# Mutating a nanobody against UPF0434 protein GX714_00195

The target is the bacterial UPF0434 protein GX714_00195.

Target sequence: MLNEELLAILACPACKSKVELVADRWLVCQNAECRRKYPIRDEIPIMLVEEGTKYIDVSPEDIAGMEP

Starting nanobody, numbered sequentially along the chain: QLQLVESGGGLVQAGGSLRLSCTASGSTDISGWFRQGPGKEREFVASIQTDGIVTYYVDSVKGRFTISRDNAKNTLYLQMNSLKSEDTAVYYCAAITLIRGIPSAHWGKGTRVTVSS

Predicted starting complex, target first:
Amino acid sequence: MLNEELLAILACPACKSKVELVADRWLVCQNAECRRKYPIRDEIPIMLVEEGTKYIDVSPEDIAGMEP
Amino acid sequence: QLQLVESGGGLVQAGGSLRLSCTASGSTDISGWFRQGPGKEREFVASIQTDGIVTYYVDSVKGRFTISRDNAKNTLYLQMNSLKSEDTAVYYCAAITLIRGIPSAHWGKGTRVTVSS
């Protein structure tokens, strides 16, 4: 259960920049130099640096179609 | 259960200043302030990371409000300067705790700020 208020204060655990919700399944770091994306699994965001690091090289367009 | 208690609200003249405090019953990872004006939806005001350095503000308060935290006291602050009538609202403290990367959100009951002309 991820709502707009939670999204307003969530931040990337690696670089502390804002994250954006993509395809209702990913939190995408808005820092272009960071590029981490965090999956939302069973409505639970997994905001671990190591998890986000796995998706650095996936474009924001491609992440939207990926299974988290 | 993490508890958040706001204080410092009150009546203040336009152009004046007020400092809000929020004391948490334990440590938090991300903390922030929201506000709800009469007849409006609750809106984001400001947030601060656990390091006390990385901050964000809604555009309407930039340059006038300053968020800070004292981790030794588990206390979050909002310094509000150059107050305007549109700042009238109930101000809510919010905090995120991260446990194994899973965020949980916590809310205070709010403190009322009234800005009179």

Every structure and outcome here is a computer prediction, with nothing measured in the lab.

## 1. I30K/G101L

In the starting nanobody, our first parent, Ile30 rests against target Ile9, Leu10 and Ala11, while Gly101 shares a backbone hydrogen bond with target Met47. With I30K/G101L, the binder is predicted to fall far short of the parent. It finds no reliable pose, and neither mutation can be blamed alone.

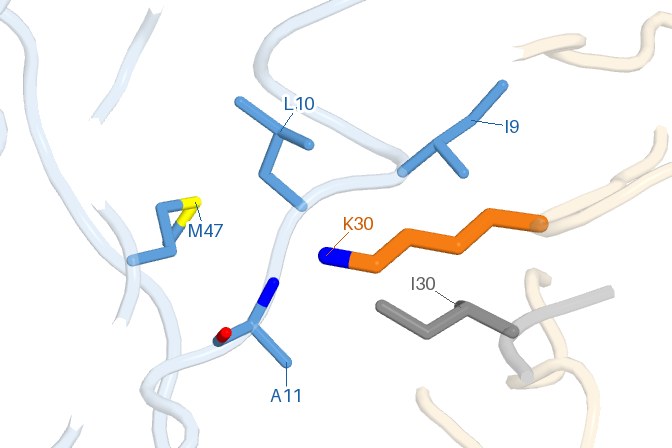
I30K near target Ile9, Leu10, Ala11 and Met47, with the old side chain gray, the new one orange and target residues blue. Here and below, any dashes link polar atoms that lie close in one sampled model; some don't hold up in repeat predictions, and the text doesn't count them.

## 2. I102V/P103Y

Binder Ile102 touches target Ile44, and Pro103 lies against target Leu10 and Pro45. The computed verdict on I102V/P103Y is a badly impaired binder. Val102 has no stable partner, while Tyr103 meets target Leu2, Leu10 and Met47. Losing hold of the target's Ile44 and Pro45 may outweigh the new contacts.

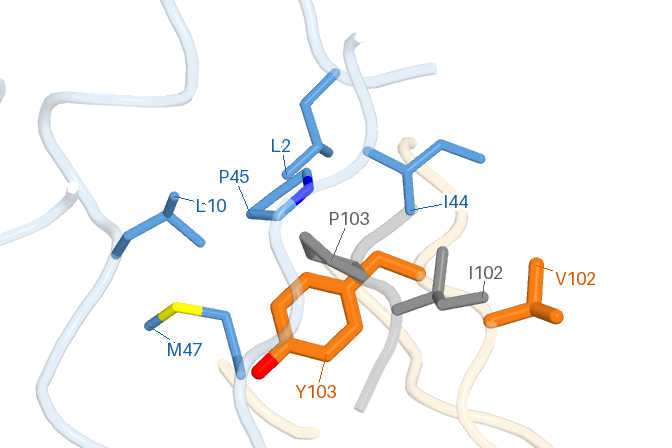
P103Y and I102V with target Leu2, Leu10, Ile44, Pro45 and Met47.

## 3. I30V

I30V trims a carbon from the side chain touching target Ile9, Leu10 and Ala11. This candidate is expected to bind about as well as the parent, which stays unless a candidate beats it. Val30 keeps only target Ile9, while binder Leu98 picks up target Met47. Isoleucine's full reach seems dispensable.

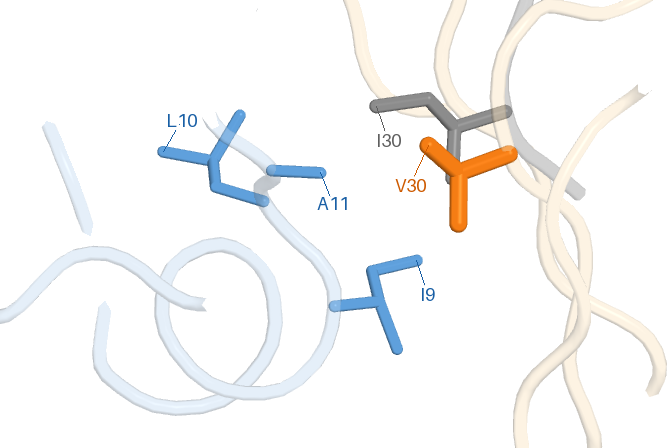
I30V beside target Ile9, Leu10 and Ala11.

## 4. R100W

Binder Arg100 only grazes target Leu48. In the modelled complex, R100W binds as favorably as the parent. Tryptophan makes the same glancing contact, so its large ring probably has little to bury itself against.

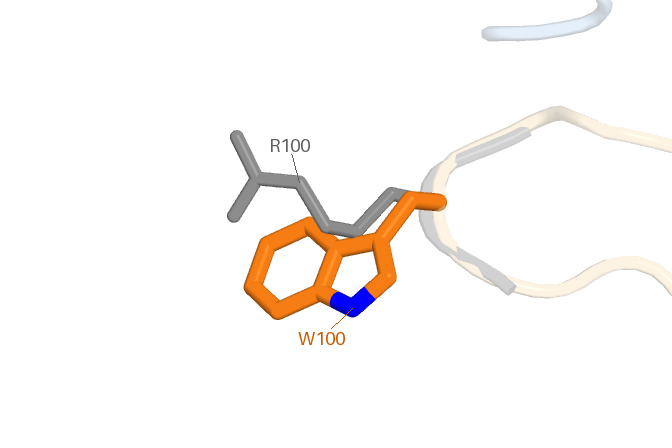
R100W, with no target residue near enough to draw.

## 5. V54Y/A94F

Binder Val54 and Ala94 lightly brush target Lys16 and Ile9, respectively. Predicted binding strength for V54Y/A94F is lower than the parent's. Both rings settle against those partners, but binder Ile30 and Ser47 lose target Ile9, and Phe34 loses target Ala8. The added bulk may displace existing packing.

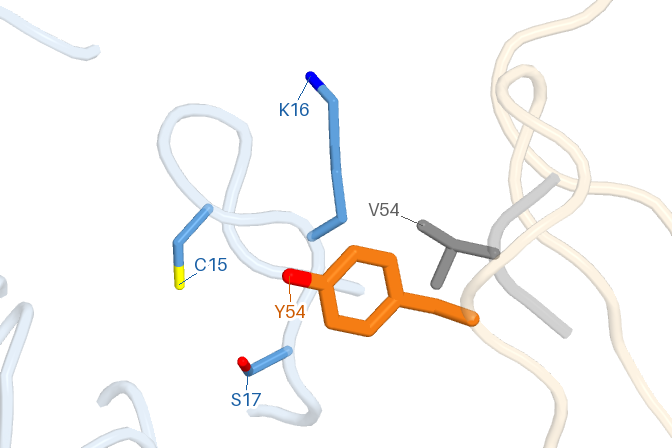
V54Y near target Cys15, Lys16 and Ser17.

## 6. G101N

This candidate changes only Gly101, the backbone partner of target Met47. Once G101N is introduced, predicted binding becomes much weaker. There is no trustworthy pose to inspect, but the binder's loop may need glycine's small size or unusual backbone freedom.

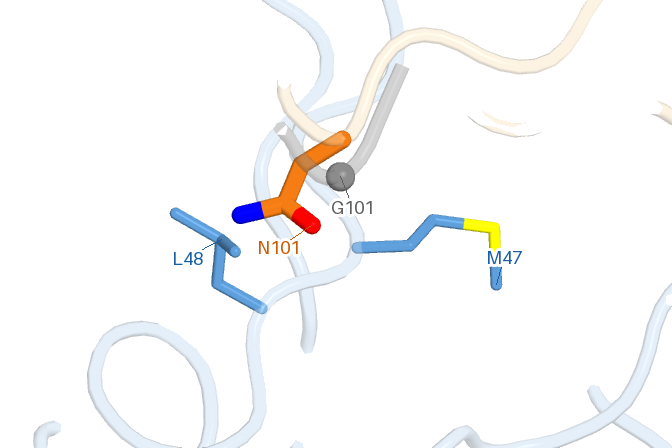
G101N laid onto the parent's pose, beside target Met47 and Leu48.

## 7. V54Y/Y56N

Binder Val54 skims target Lys16, and Tyr56 leans on target Lys18. With V54Y/Y56N, the binder is predicted to perform like the parent. Tyr54 packs against Lys16 while Asn56 hardly reaches Lys18, so a gain may offset a loss. Tolerance of V54Y here casts suspicion on A94F in candidate 5.

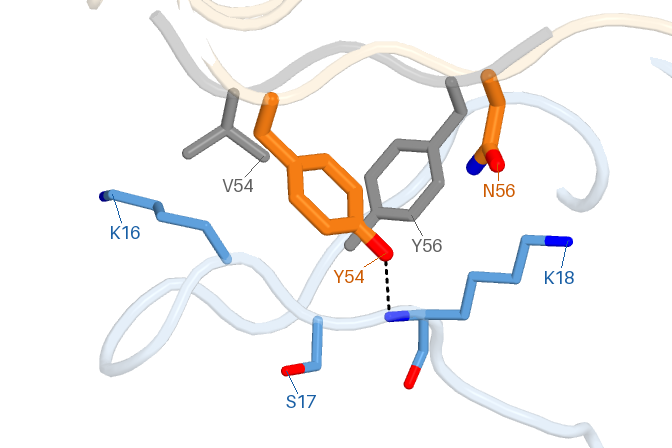
Y56N and V54Y with target Lys16, Ser17 and Lys18.

## 8. S31M/V54S

Binder Ser31 has no consistent target contact, and Val54 sits at the edge of target Lys16. The computed verdict on S31M/V54S is an improved binder, and it becomes the parent. Met31 only brushes target Ile9, Ser54 only brushes Lys16, and some packing on target Leu6 and Ile9 disappears. The contacts do not explain the gain.

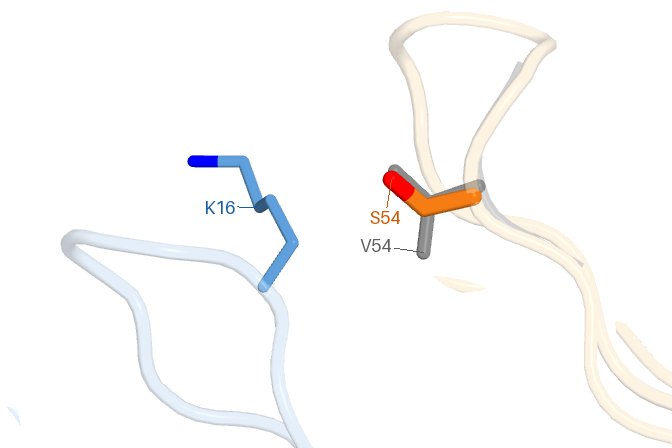
V54S beside target Lys16.

## 9. T50S/R100G

Binder Thr50 makes no lasting contact, and Arg100 just reaches target Leu48. The T50S/R100G candidate is expected to bind about as well as the parent. The contacts stay as they were, suggesting that neither side chain contributes much.

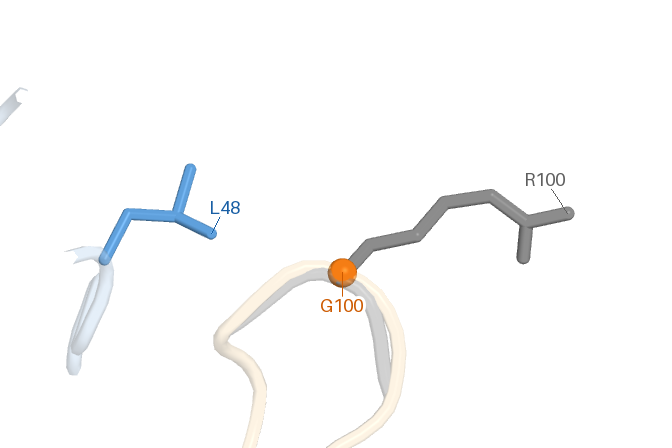
R100G near target Leu48.

## 10. M31I/Q49Y

Binder Met31 grazes target Ile9, while Gln49 lies along target Lys16. In the modelled complex, M31I/Q49Y binds less favorably than the parent. Ile31 remains peripheral, and Tyr49 adds contact with target Ala11 and a hydrogen bond to the Lys16 backbone. These richer contacts leave the decline unexplained.

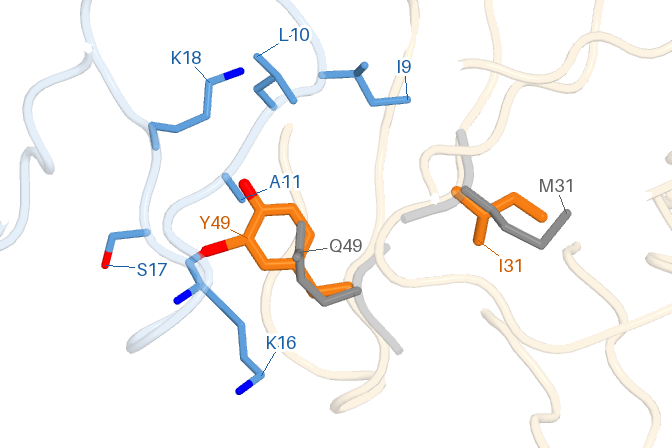
Q49Y and M31I with target residues including Ile9, Ala11 and Lys16.

## 11. Q49D/Y56D

Binder Gln49 touches target Lys16, while Tyr56 hydrogen bonds to that lysine's backbone and rests on target Lys18. Predicted binding strength for Q49D/Y56D is below the parent's. Asp56 forms a salt bridge with Lys18, but Asp49 scarcely meets Lys16. A surface charge pair may not repay the loss of tyrosine's packing and hydrogen bond.

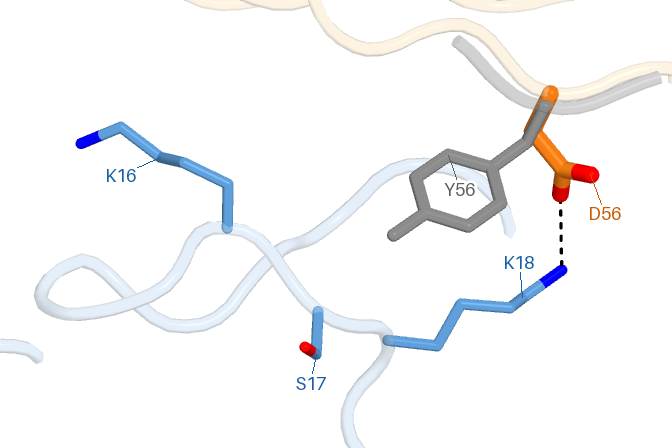
Y56D with target Lys16, Ser17 and Lys18.

## 12. Y56Q/I96L

Binder Tyr56 spans target Lys16 and Lys18, and Ile96 meets target Ile9. Once Y56Q/I96L is introduced, the nanobody is predicted to become a weaker binder. Gln56 keeps Lys18 but lacks the hydrogen bond, while Leu96 spreads across target Leu6, Ile9 and Leu10. Either the missing bond or leucine's different shape could be responsible.

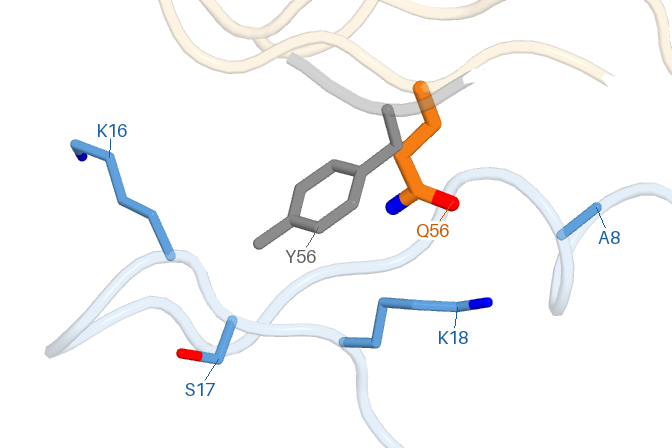
Y56Q with target Ala8, Lys16, Ser17 and Lys18.

## 13. G101A

G101A adds just a methyl group where the binder's backbone pairs with target Met47. The candidate is predicted to underperform the parent by a wide margin. The hydrogen bond survives, and Ala101 even touches target Met47 and Leu48. The cost may instead be backbone strain, since glycine adopts angles that other residues resist.

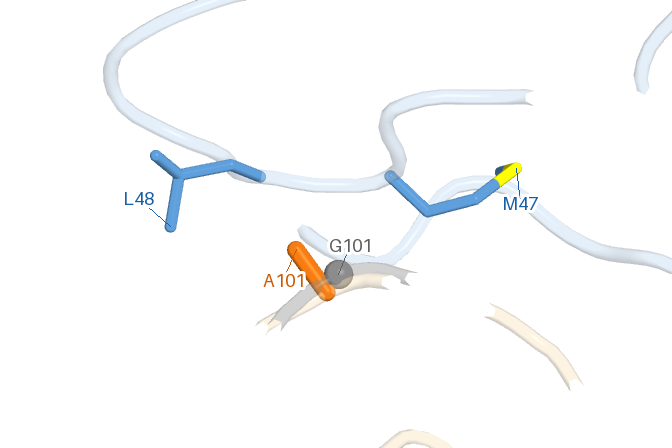
G101A beside target Met47 and Leu48.

## 14. I96V

Binder Ile96 sits against Ile9 on the target's helix. The computed verdict on I96V is an improved binder, which becomes the parent. Val96 keeps the same partner, so contacts alone give no reason. Perhaps the shorter branched side chain fits the helix more comfortably.

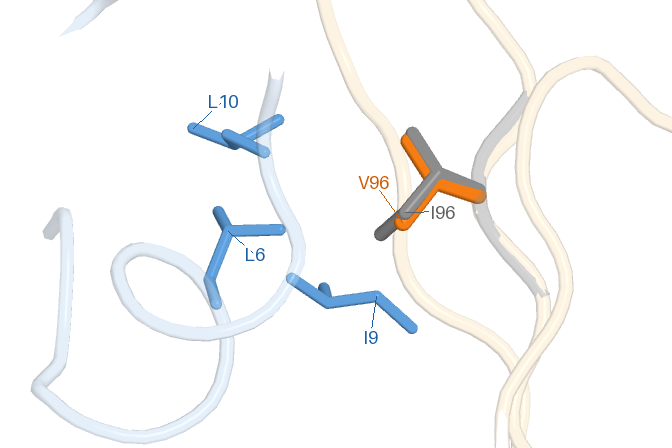
I96V with target Leu6, Ile9 and Leu10.

## 15. I30L/Y56P

In this parent, Ile30 touches target Ile9 and Leu10, and Tyr56 engages target Lys16, Ser17 and Lys18. The I30L/Y56P candidate is expected to bind far worse. Leu30 shifts to target Leu10 and Ala11, and Pro56 makes no stable contact. Proline is the likelier culprit, since it abandons that target loop and may distort the binder's strand.

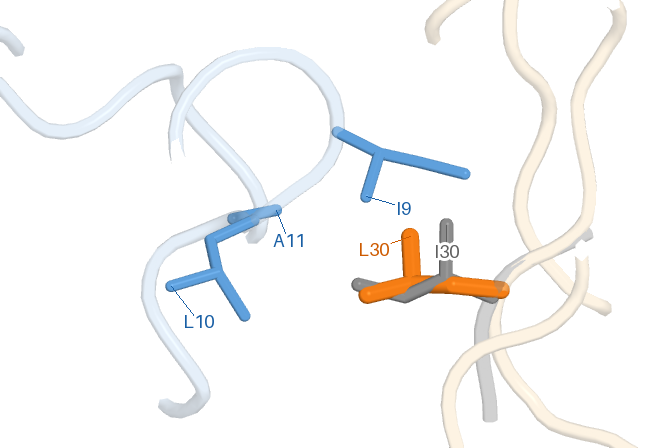
I30L near target Ile9, Leu10 and Ala11.

## 16. I30S/R100G

Binder Ile30 covers target Ile9 and Leu10, while Arg100 skims target Leu48. In the modelled complex, I30S/R100G binds as favorably as the parent. Ser30 still touches Ile9, and both it and binder Gln49 hydrogen bond to that residue's backbone. This may compensate for reduced packing at position 30 and the lost bond from Tyr56 to target Lys16.

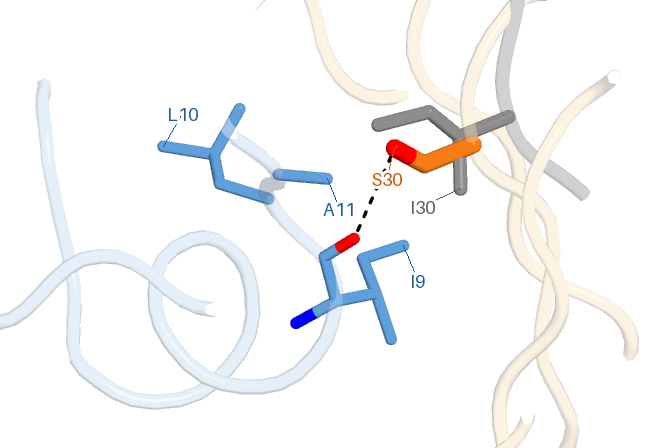
I30S beside target Ile9, Leu10 and Ala11.

## 17. G32V

Binder Gly32 makes only faint contact with target Ile9. Predicted binding strength for G32V is far lower than the parent's. Val32 presses on Ile9, but Ile30 loses target Leu10, and Gln49 and Tyr56 release target Lys16. Valine probably crowds the helix and shifts the fit, at a cost that a new salt bridge from binder Asp29 to Lys16 cannot cover.

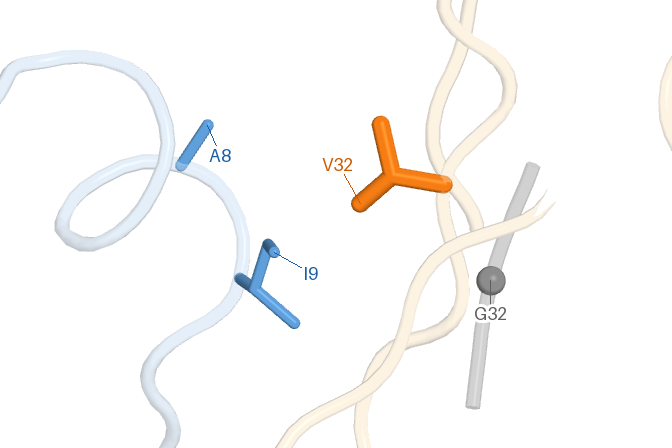
G32V with target Ala8 and Ile9.

## 18. I30Y/G101I

Binder Ile30 contacts target Ile9 and Leu10, and Gly101 bonds to the backbone of target Met47. Once I30Y/G101I is introduced, predicted binding weakens. Tyr30 adds target Ala11, and Ile101 reaches target Ile44 and Leu48. However, the backbone bond vanishes and binder Pro103 leaves target Leu10 and Pro45, which points to the glycine replacement.

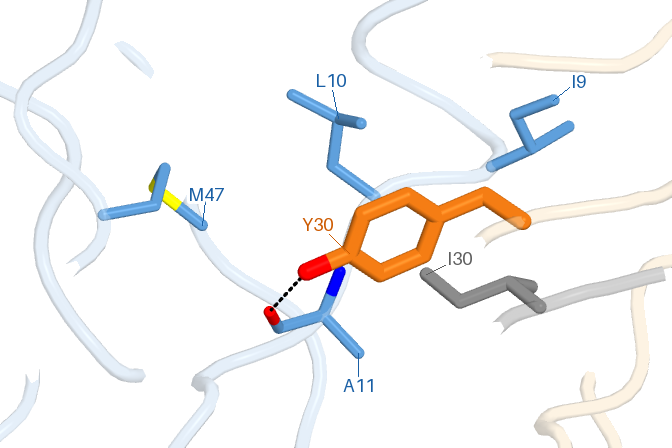
I30Y with target Ile9, Leu10, Ala11 and Met47.

## 19. Q49D/A105L

Binder Gln49 rests on target Lys16, and Ala105 hardly reaches target Leu6. With Q49D/A105L, the binder is predicted to outperform the parent, and both mutations are kept. Asp49 forms a salt bridge with Lys16, while Leu105 nestles against target Glu5 and Leu6. Charge pairing and extra nonpolar burial could both help, but neither mutation is tested alone, and Q49D made no such bridge in candidate 11.

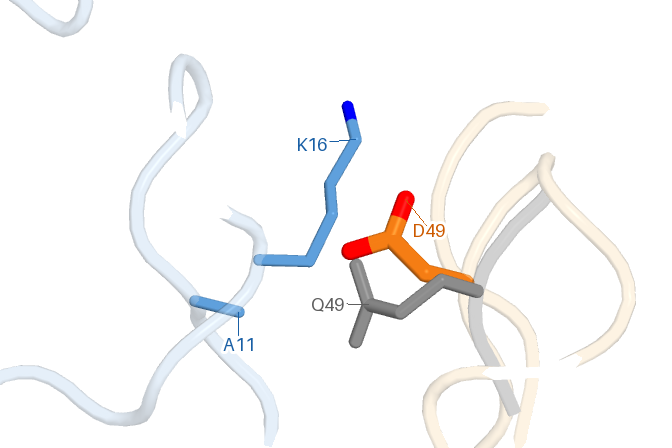
Q49D near target Ala11 and Lys16.

## The final design

The best design is candidate 19, carrying S31M/Q49D/V54S/I96V/A105L. It is predicted to bind far better than the start, with a confidently modelled interface.

Final sequence: QLQLVESGGGLVQAGGSLRLSCTASGSTDIMGWFRQGPGKEREFVASIDTDGISTYYVDSVKGRFTISRDNAKNTLYLQMNSLKSEDTAVYYCAAVTLIRGIPSLHWGKGTRVTVSS

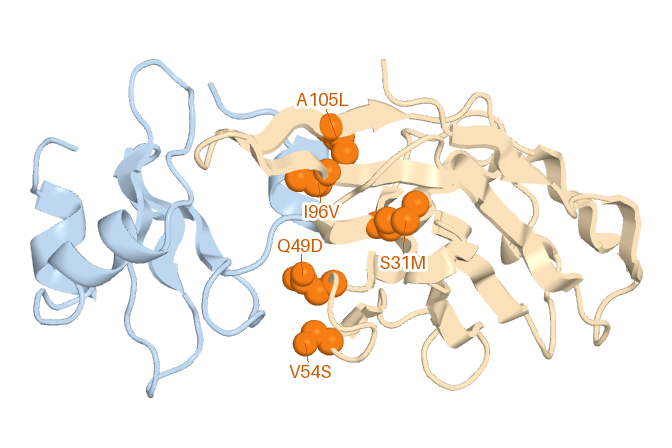
The whole final complex, with the target pale blue, the binder pale orange and side chains that differ from the start as orange spheres.

## What this target wants

The predictions favor a closely fitted nonpolar surface around the target's stretch from Glu5 to Ala11, especially Ile9. Binder Ile30, Phe34, Phe44, Val96, Leu105 and Trp107 supply it, and Arg42 pairs with target Glu5. On the binder, valine beats isoleucine at 96, and glycine is strongly preferred to valine at 32. Position 30 tolerates smaller residues, and 100 accepts very different ones.

Along the target loop from Ile44 to Leu48, the models favor binder Gly101 for backbone pairing with target Met47, followed by nonpolar Ile102 and Pro103. At target Lys16 to Lys18, they favor binder Tyr56, which offers both a ring and a hydrogen bond. Acidic Asp49 and small Ser54 suit the same patch, though each was favored only as part of a pair.

The predictions argue against replacing binder Gly101, adding bulk at 32 and probably 94, or giving up Tyr56 without compensation. They also warn against chasing contacts for their own sake, since several candidates gain contacts yet are predicted to bind worse.